# Tuning a minibinder against ribose-5-phosphate isomerase A

The starting design is a 63-residue minibinder that rests its second and third helices on a largely acidic patch of loops and strands in ribose-5-phosphate isomerase A from Archaeoglobales. All structures and binding outcomes described here are computed rather than measured.

Target sequence: MDSSGKYNAAKLALELVKDGMVLGIGSGSTVEVFLNLLGDKIREEGLEIYGIPSSYQSYFAAIRNGVEIVDLVEFEPDLCIDGADQVDAKLNCIKGGGGAMTREKIVAKASRKVVIIVDESKLVEKLSMPVPVEVLPFAYGWVLREIEKMGCKARLREGKGKIGPVITDNGNFVVDCDFGVIEEDRVEGLEGEIKLISGVVENGIFSKELIDAVIAGSSRSARFL

Starting binder sequence: MIDEKLRRLAAGEPYRDLLREFREAARGEAAEVEDKEERKRLKAEFKAGLNELRADFRRQLAQ

The predicted pose of the binder on its target:
């Protein structure tokens, strides 16, 4: 059921891709579905597609699907396609469940247009999951104390398959910060307050101002929100 | 079309604007060609031009 929604959202997003585009490439399973569909289209139609990935996962998925990897030194993405962990009623997002939010936000900000693709299970009334925060390891203890003063419970994200905490693609820690339910009018302010803490690299709040469109997929279809 | 972009790059115009213009013009020209084999040749020519523009830009960066 969730896989049908991911497929339908990705399929609608694929209609936005034009031959010769530079794509900002998000991370996660919905983006991977999108890349697989794009790969089929590239092979069938002979498209020339360039991509700037937001993680090693999206890097390998892009290469596997015939997307030529380029960088931000030489290219500006025309269109960023990315997923989200939650999307609220005002279209603010939480991202970073996979720990890729730093490069995801850089790529999104560098892109001319940002389109979020999700299955309907990601739609919520208000953001409520813990906010992932990427933190320089040097500053871990300081950041943890400072961010908890803002009214959250913070936990260092534990790694899997390797001893110790999660290490991002940038060599940093991830702290999951549980603010509870985040009121819509607080989202942008909270994002900025977290960003200002010395030692924070980035955080998982993608306020609606960064996002040009959200596509939500159901088992039967997909639509722009 | 690529020679004009290369001259403008050398004259100091922003690489990203020239890149966008070239790519958009190339896509538009390729879309106008109905013959698939001719379109493939045209796209290969545009890719070679793109790579020339990238090479010139990287030389400017190596100052």
């Amino acid at each position: 059921m969730d896989s049908s929604g991911k497929y339908n959202a990705a399929k609608l997003a694929l209609e936005l891709v034009k031959d010769g585009m530079v794509l900002g490439i998000g991370s996660g399973s919905t983006v991977e579905v999108f890349l697989n569909l794009l790969g089929d289209k590239i092979r069938e139609e002979g498209l020339e597609i360039y991509g700037i990935p937001s993680s090693y996962q999206s890097y390998f998925a892009a290469i596997r699907n015939g997307v030529e990897i380029v960088d931000l030194v030489e290219f500006e993405p025309d269109l960023c396609i990315d997923g989200a962990d939650q999307v609220d009623a005002k279209l603010n997002c939480i991202k970073g469940g996979g720990g890729a939010m730093t490069r995801e936000k850089i790529v999104a900000k560098a892109s001319r247009k940002v389109v979020i693709i999700v299955d309907e299970s990601k739609l919520v009334e208000k953001l409520s999951m813990p906010v992932p925060v990427e933190v320089l390891p040097f500053a871990y203890g300081w950041v943890l104390r400072e961010i908890e003063k803002m009214g959250c419970k913070a936990r260092l994200r534990e790694g899997k398959g390797k001893i110790g905490p999660v290490i991002t693609d940038n060599g940093n820690f991830v702290v999951d910060c549980d603010f509870g339910v985040i009121e819509e009018d607080r989202v942008e302010g909270l994002e900025g307050e977290i960003k200002l803490i010395s030692g924070v690299v980035e955080n998982g709040i993608f306020s609606k101002e960064l996002i040009d469109a959200v596509i939500a997929g159901s088992s039967r279809s997909a639509r722009f929100l | 079309m690529i020679d004009e972009k290369l001259r403008r790059l050398a004259a100091g115009e922003p690489y990203r604007d020239l890149l966008r213009e070239f790519r958009e013009a190339a896509r538009g020209e390729a879309a106008e060609v109905e013959d698939k084999e001719e379109r493939k040749r045209l796209k290969a020519e545009f890719k070679a031009g793109l790579n020339e523009l990238r090479a010139d830009f990287r030389r400017q960066l190596a100052q």

From helix 2, the binder's Arg20 and Arg23 form salt bridges with target Glu76 and Asp78. From helix 3, Lys43, Lys47, Arg54 and Arg58 reach target Asp19, Glu48, Glu68 and Glu74. Among these charges, the binder's Tyr15, Leu19, Leu50 and Phe57 lie against target Tyr50 and the loop from Val73 to Phe75.

Each candidate makes one change to the reference, the best design so far, which is initially the starting design.

## 1. Arg27 to Phe

Changing Arg27 to Phe in helix 2 is expected to enhance affinity. The arginine only grazes target Lys18 and Asp19, whereas the phenylalanine settles against Asp19, Gly20 and Glu48. Glycine leaves its backbone accessible, which probably suits a flat ring. Although binder Leu50 loosens against target Tyr50, this candidate becomes the reference.

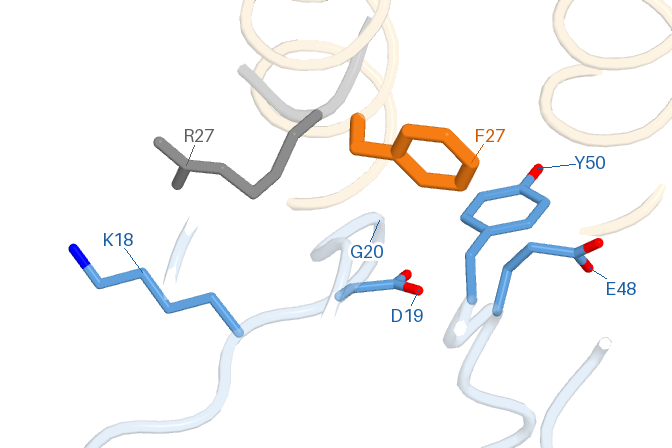
Arg27 (gray) to Phe (orange), with target Lys18, Asp19, Gly20, Glu48 and Tyr50 in blue. Throughout, dashed lines are the polar contacts of just the one model drawn; the text follows the consensus of the predictions, so the two can differ.

## 2. Leu61 to Ile

With Leu61 changed to Ile, predicted binding is about the same. Both side chains sit near the end of helix 3 and merely brush target Val73, so moving the branch point seems to matter little. Leu61 stays.

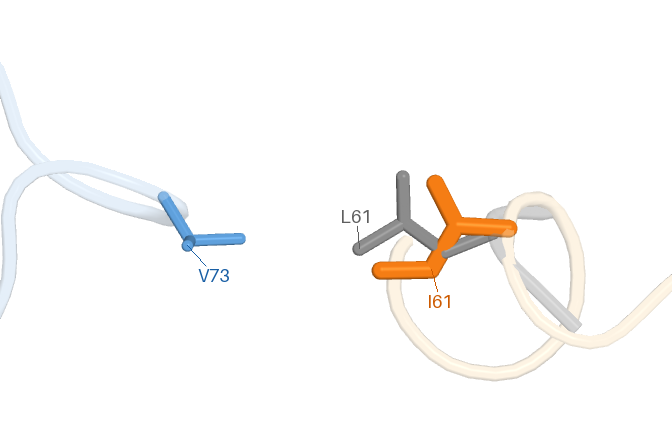
Leu61 to Ile, beside target Val73.

## 3. Leu50 to Asp

Changing Leu50 to Asp in helix 3 is expected to reduce affinity sharply. The leucine makes only light contact with target Tyr50, yet the candidate cannot be placed reliably on the target. A carboxylate may be costly to bury beside an aromatic ring on an already acidic surface. The change is dropped.

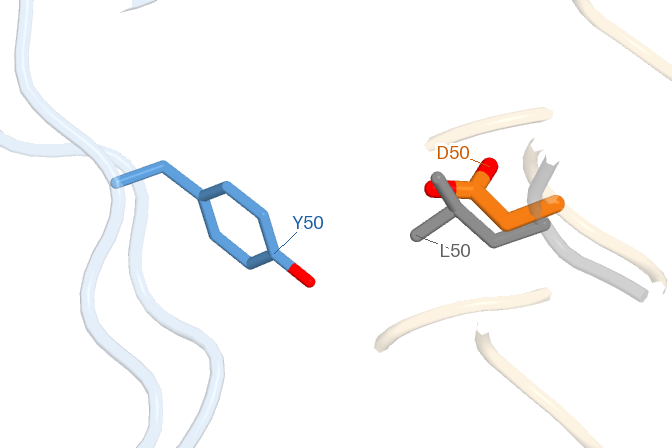
Binder Leu50 to Asp, with target Tyr50.

## 4. Arg58 to Lys

Arg58 to Lys, in helix 3, leaves predicted affinity essentially unchanged. Either residue lies against target Glu74 and forms a salt bridge with it, suggesting that a flexible, positive side chain is enough. Binder Arg54 also gains a bridge to target Glu68, without evident benefit. The reference keeps Arg58.

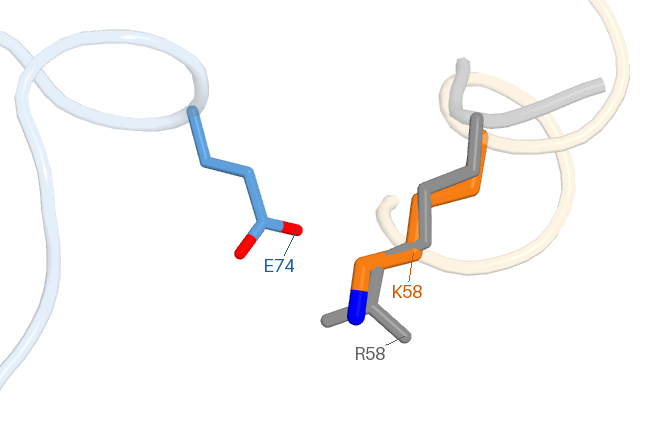
Arg58 to Lys, next to target Glu74.

## 5. Arg23 to Tyr

Predicted binding is much weaker when Arg23 in helix 2 becomes Tyr. The arginine hydrogen-bonds to the backbone of target Gly20, rests on Val22 and pairs with Asp78. A neutral, rigid ring is unlikely to do all these jobs, though the candidate has no dependable bound structure to inspect. Arg23 is retained.

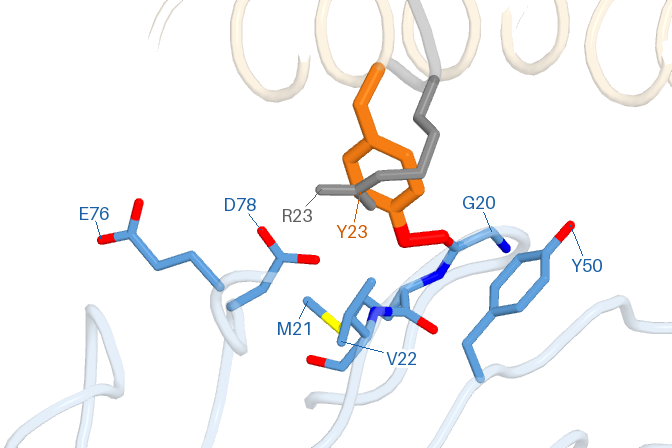
Arg23 to Tyr, among target Gly20, Met21, Val22, Tyr50, Glu76 and Asp78.

## 6. Leu50 to Tyr

The candidate carrying Leu50 to Tyr is expected to be a weaker binder. Where leucine only skims target Tyr50, the new ring packs against it and adds a hydrogen bond. However, binder Lys47 loses its packing against target Glu48, so the larger residue may gain contacts at a neighbour's expense. Leucine remains.

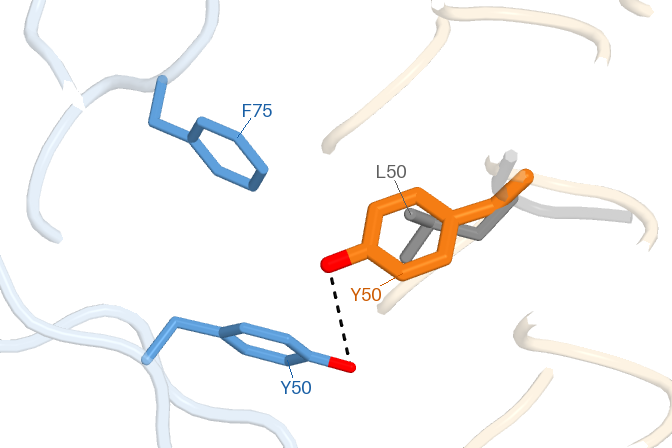
Binder Leu50 to Tyr, with target Tyr50 and Phe75.

## 7. Lys43 to Asp

Changing Lys43 to Asp in helix 3 makes predicted binding far weaker. The lysine forms a salt bridge with target Asp19 and a hydrogen bond to the backbone of Gly46. With aspartate, no convincing binding arrangement emerges, plausibly because attraction to Asp19 turns into repulsion. The reference stands.

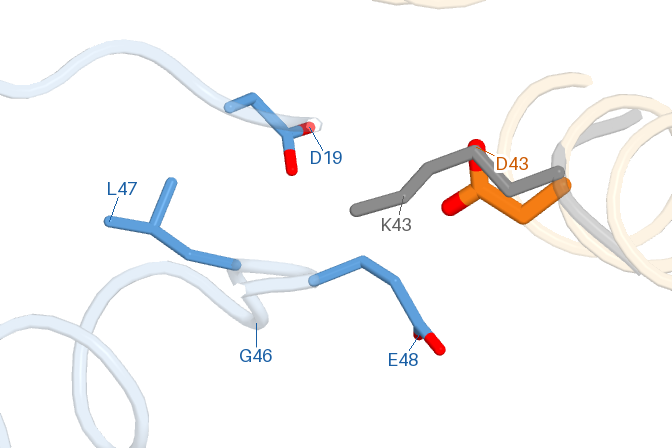
Lys43 to Asp, overlaid on the reference pose, with target Asp19, Gly46, Leu47 and Glu48.

## 8. Arg58 to Phe

Arg58 to Phe is expected to reduce affinity. The ring contacts target Val73 and Glu74 but cannot keep the salt bridge to Glu74. Binder Tyr15 also loses its hydrogen bond to that residue's backbone, and binder Asp17 comes near the similarly charged target Glu76. Extra packing appears not to repay these polar costs, and the change is set aside.

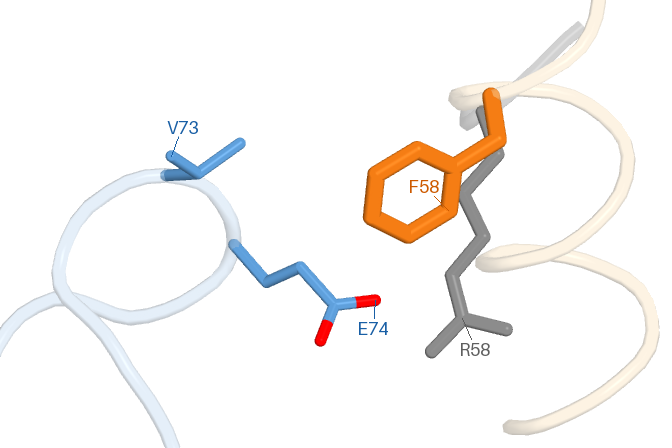
Arg58 to Phe, beside target Val73 and Glu74.

## 9. Arg54 to Pro

With Arg54 changed to Pro, the candidate is expected to be a much weaker binder. Arginine pairs with target Glu74 and lies against Phe75, while the proline candidate's placement is uncertain. Proline removes the charge and lacks the backbone NH that a helix uses for hydrogen bonding, so it may also distort helix 3. Arg54 stays.

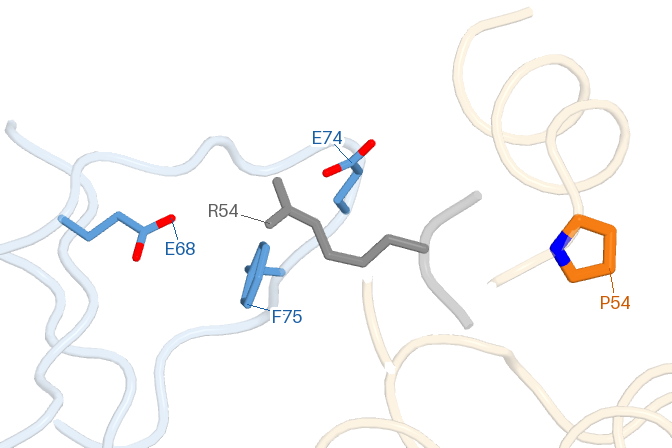
Arg54 to Pro, overlaid on the reference pose, with target Glu68, Glu74 and Phe75.

## 10. Leu19 to Gly

Predicted binding hardly moves on changing Leu19 to Gly in helix 2. The leucine's contact with target Phe75 disappears, and binder Asp17 approaches target Glu76. Meanwhile binder Arg23 gains packing against target Tyr50, which may compensate. The reference keeps Leu19.

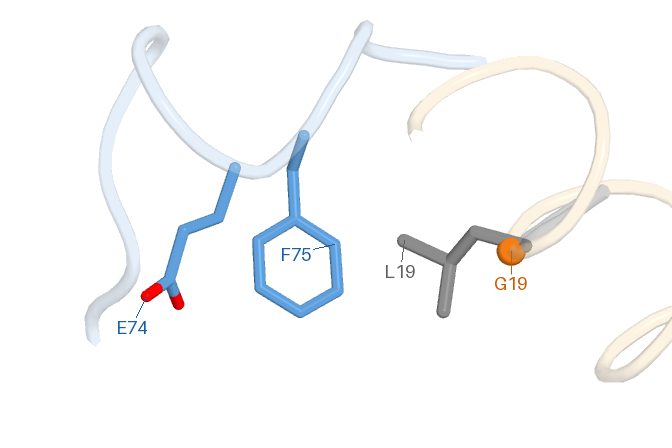
Leu19 to Gly, with target Glu74 and Phe75.

## 11. Lys43 to Ser

Lys43 to Ser gives weaker predicted binding. Serine hydrogen-bonds to target Asp19, but the salt bridge and the bond to the Gly46 backbone are gone. Polarity alone seems insufficient without lysine's charge and reach, and the change is not kept.

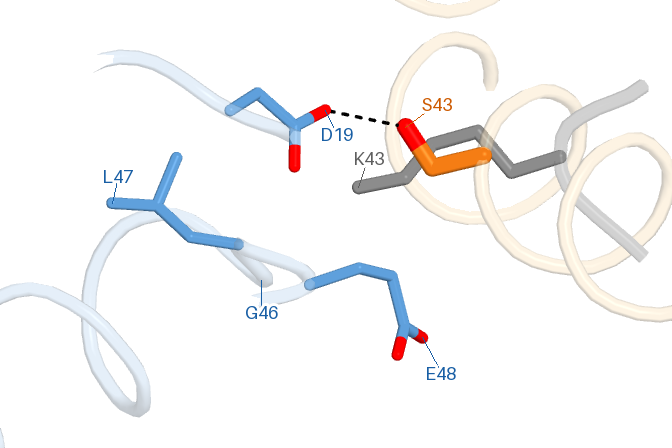
Lys43 to Ser, near target Asp19, Gly46, Leu47 and Glu48.

## 12. Phe27 to Val

Changing Phe27 to Val is expected to reduce affinity. The ring covers target Asp19, Gly20 and Glu48, while valine scarcely reaches Asp19 and Gly20. Binder Arg23 also loses its packing against target Val22. This position apparently needs more size than a small hydrophobic residue offers, so Phe27 remains.

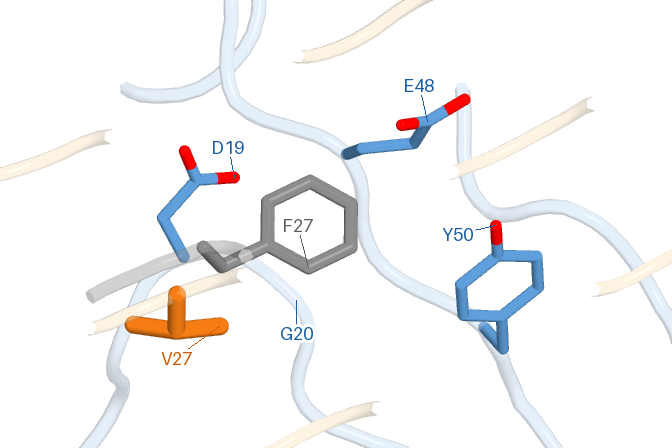
Phe27 to Val, with target Asp19, Gly20, Glu48 and Tyr50.

## 13. Arg16 to Leu

When Arg16 in helix 2 becomes Leu, predicted binding is stronger. Arginine's hydrogen bonds to the backbone of target Leu72 and Val73 give way to packing against Phe75. Covering that aromatic ring may be worth more than hydrogen bonds for which water competes. This candidate, with Leu16 and Phe27, becomes the reference.

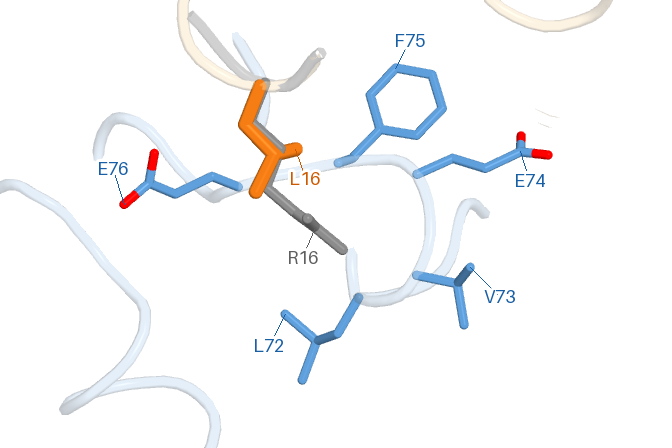
Arg16 to Leu, along the target stretch from Leu72 to Glu76.

## 14. Glu45 to Gln

Changing binder Glu45 to Gln has little effect on expected affinity. Neither residue makes a lasting contact with the target from this helix 3 position, which probably explains why removing a negative charge does not help. The reference is unchanged.

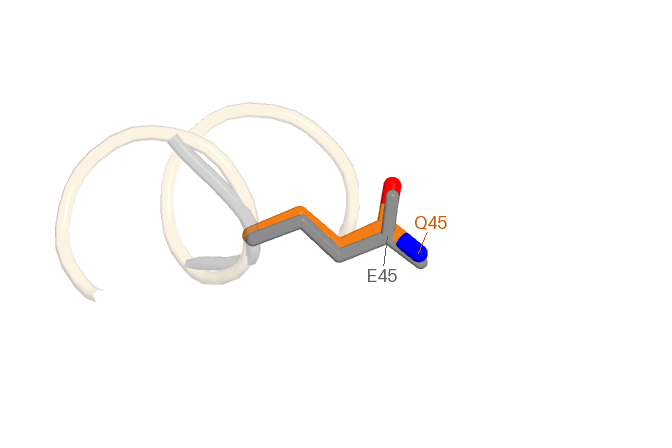
Binder Glu45 to Gln, with no target residue close enough to draw.

## 15. Arg54 to Lys

The Arg54 to Lys candidate is expected to be a weaker binder. Lysine still lies against target Phe75 but misses the salt bridge to Glu74, and binder Asp17 moves near target Glu76. Since the charge is conserved, arginine's longer reach and broader tip probably matter here. Arg54 is retained.

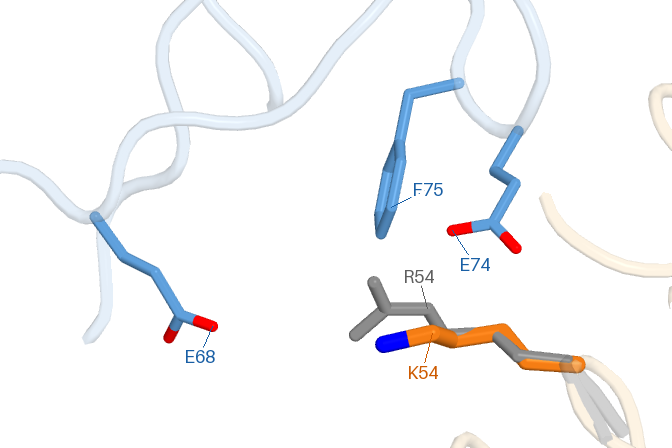
Arg54 to Lys, with target Glu68, Glu74 and Phe75.

## 16. Leu19 to Asn

Leu19 to Asn is expected to enhance affinity. Asparagine preserves the contact with target Phe75 and adds a hydrogen bond to the Glu74 backbone, which neither leucine nor glycine can supply through a side chain. Packing also spreads, with binder Leu16 meeting target Glu74 and binder Leu50 meeting target Tyr50 and Phe75. The amide may help both helices seat more closely. Asn19 joins Leu16 and Phe27 in the reference.

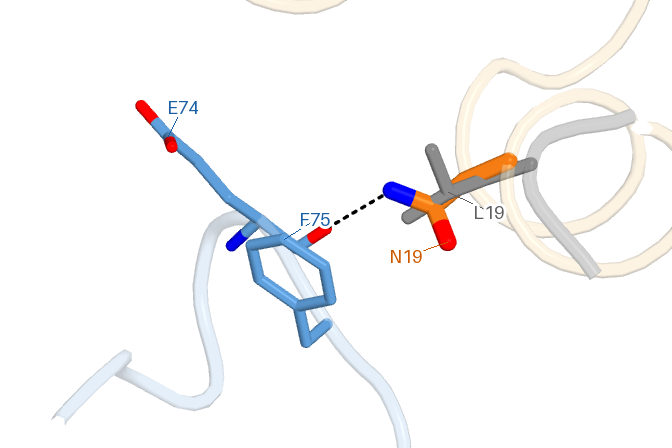
Leu19 to Asn, beside target Glu74 and Phe75.

## 17. Leu61 to Gln

Predicted binding stays about level after Leu61 is changed to Gln. The faint contact with target Val73 vanishes, while binder Arg20 gains a salt bridge to target Asp78. As with isoleucine, the result suggests a tolerant position at the rim. The change is not carried forward.

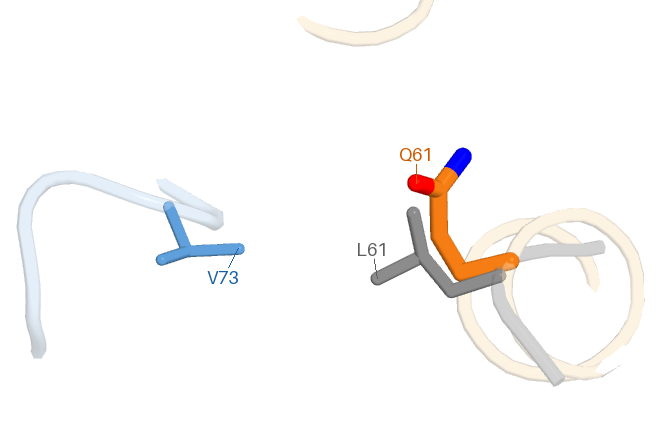
Leu61 to Gln, with target Val73.

## 18. Lys43 to Tyr

For Lys43 to Tyr, predicted binding is weaker. Tyrosine rests against target Asp19 and hydrogen-bonds to it, but gives up the salt bridge and the bond to the Gly46 backbone. Binder Lys47 also loses packing against target Glu48, and binder Arg54 loses its bridge to target Glu68. Like serine, tyrosine seems a poor substitute for a positive charge, and Lys43 stays.

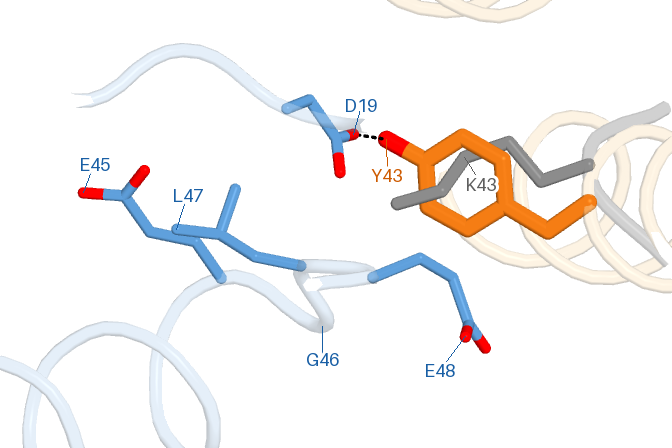
Lys43 to Tyr, with target Asp19 and the target stretch from Glu45 to Glu48.

## The resulting design

The best design combines Arg27 to Phe, Arg16 to Leu and Leu19 to Asn. It is expected to be a much stronger binder than the starting design, and its interface is modelled with confidence.

Final binder sequence: MIDEKLRRLAAGEPYLDLNREFREAAFGEAAEVEDKEERKRLKAEFKAGLNELRADFRRQLAQ

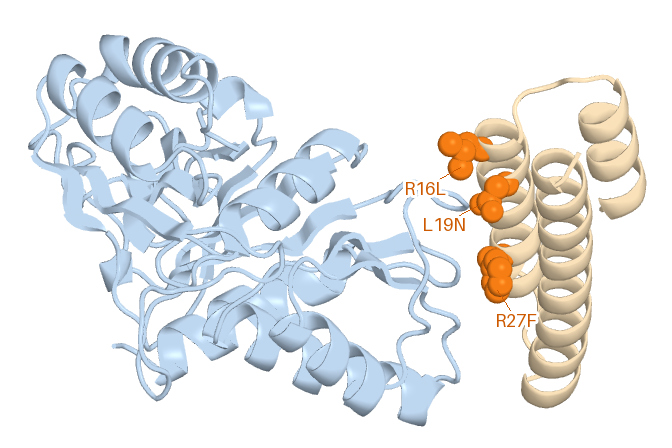
The whole final complex, with the target pale blue, the binder pale orange and the changed side chains Leu16, Asn19 and Phe27 as orange spheres.

## What this target wants from a binder

The predictions favor long, positive side chains placed where they reach the target's carboxylates: Arg23 for target Asp78, Lys43 for target Asp19, and Arg54 for target Glu68 and Glu74. At binder position 58, either arginine or lysine serves. The binder's Tyr15, Arg20, Lys47 and Phe57 also sit in the interface, though no candidate tests them.

Elsewhere, the predictions favor uncharged residues fitted to the local surface. These are a broad ring at position 27 over target Gly20, a leucine at 16 against target Phe75, and a small amide at 19 that bonds to the target's Glu74 backbone. At position 50, leucine does better than either aspartate or tyrosine. Positions 45 and 61 appear indifferent to the changes tried.

The predictions argue most strongly against aspartate at binder positions 43 and 50, tyrosine at 23 and proline at 54. They also disfavor shrinking the ring at 27 to valine, shortening Arg54 to lysine, and trading the salt bridges at 43 or 58 for neutral contacts.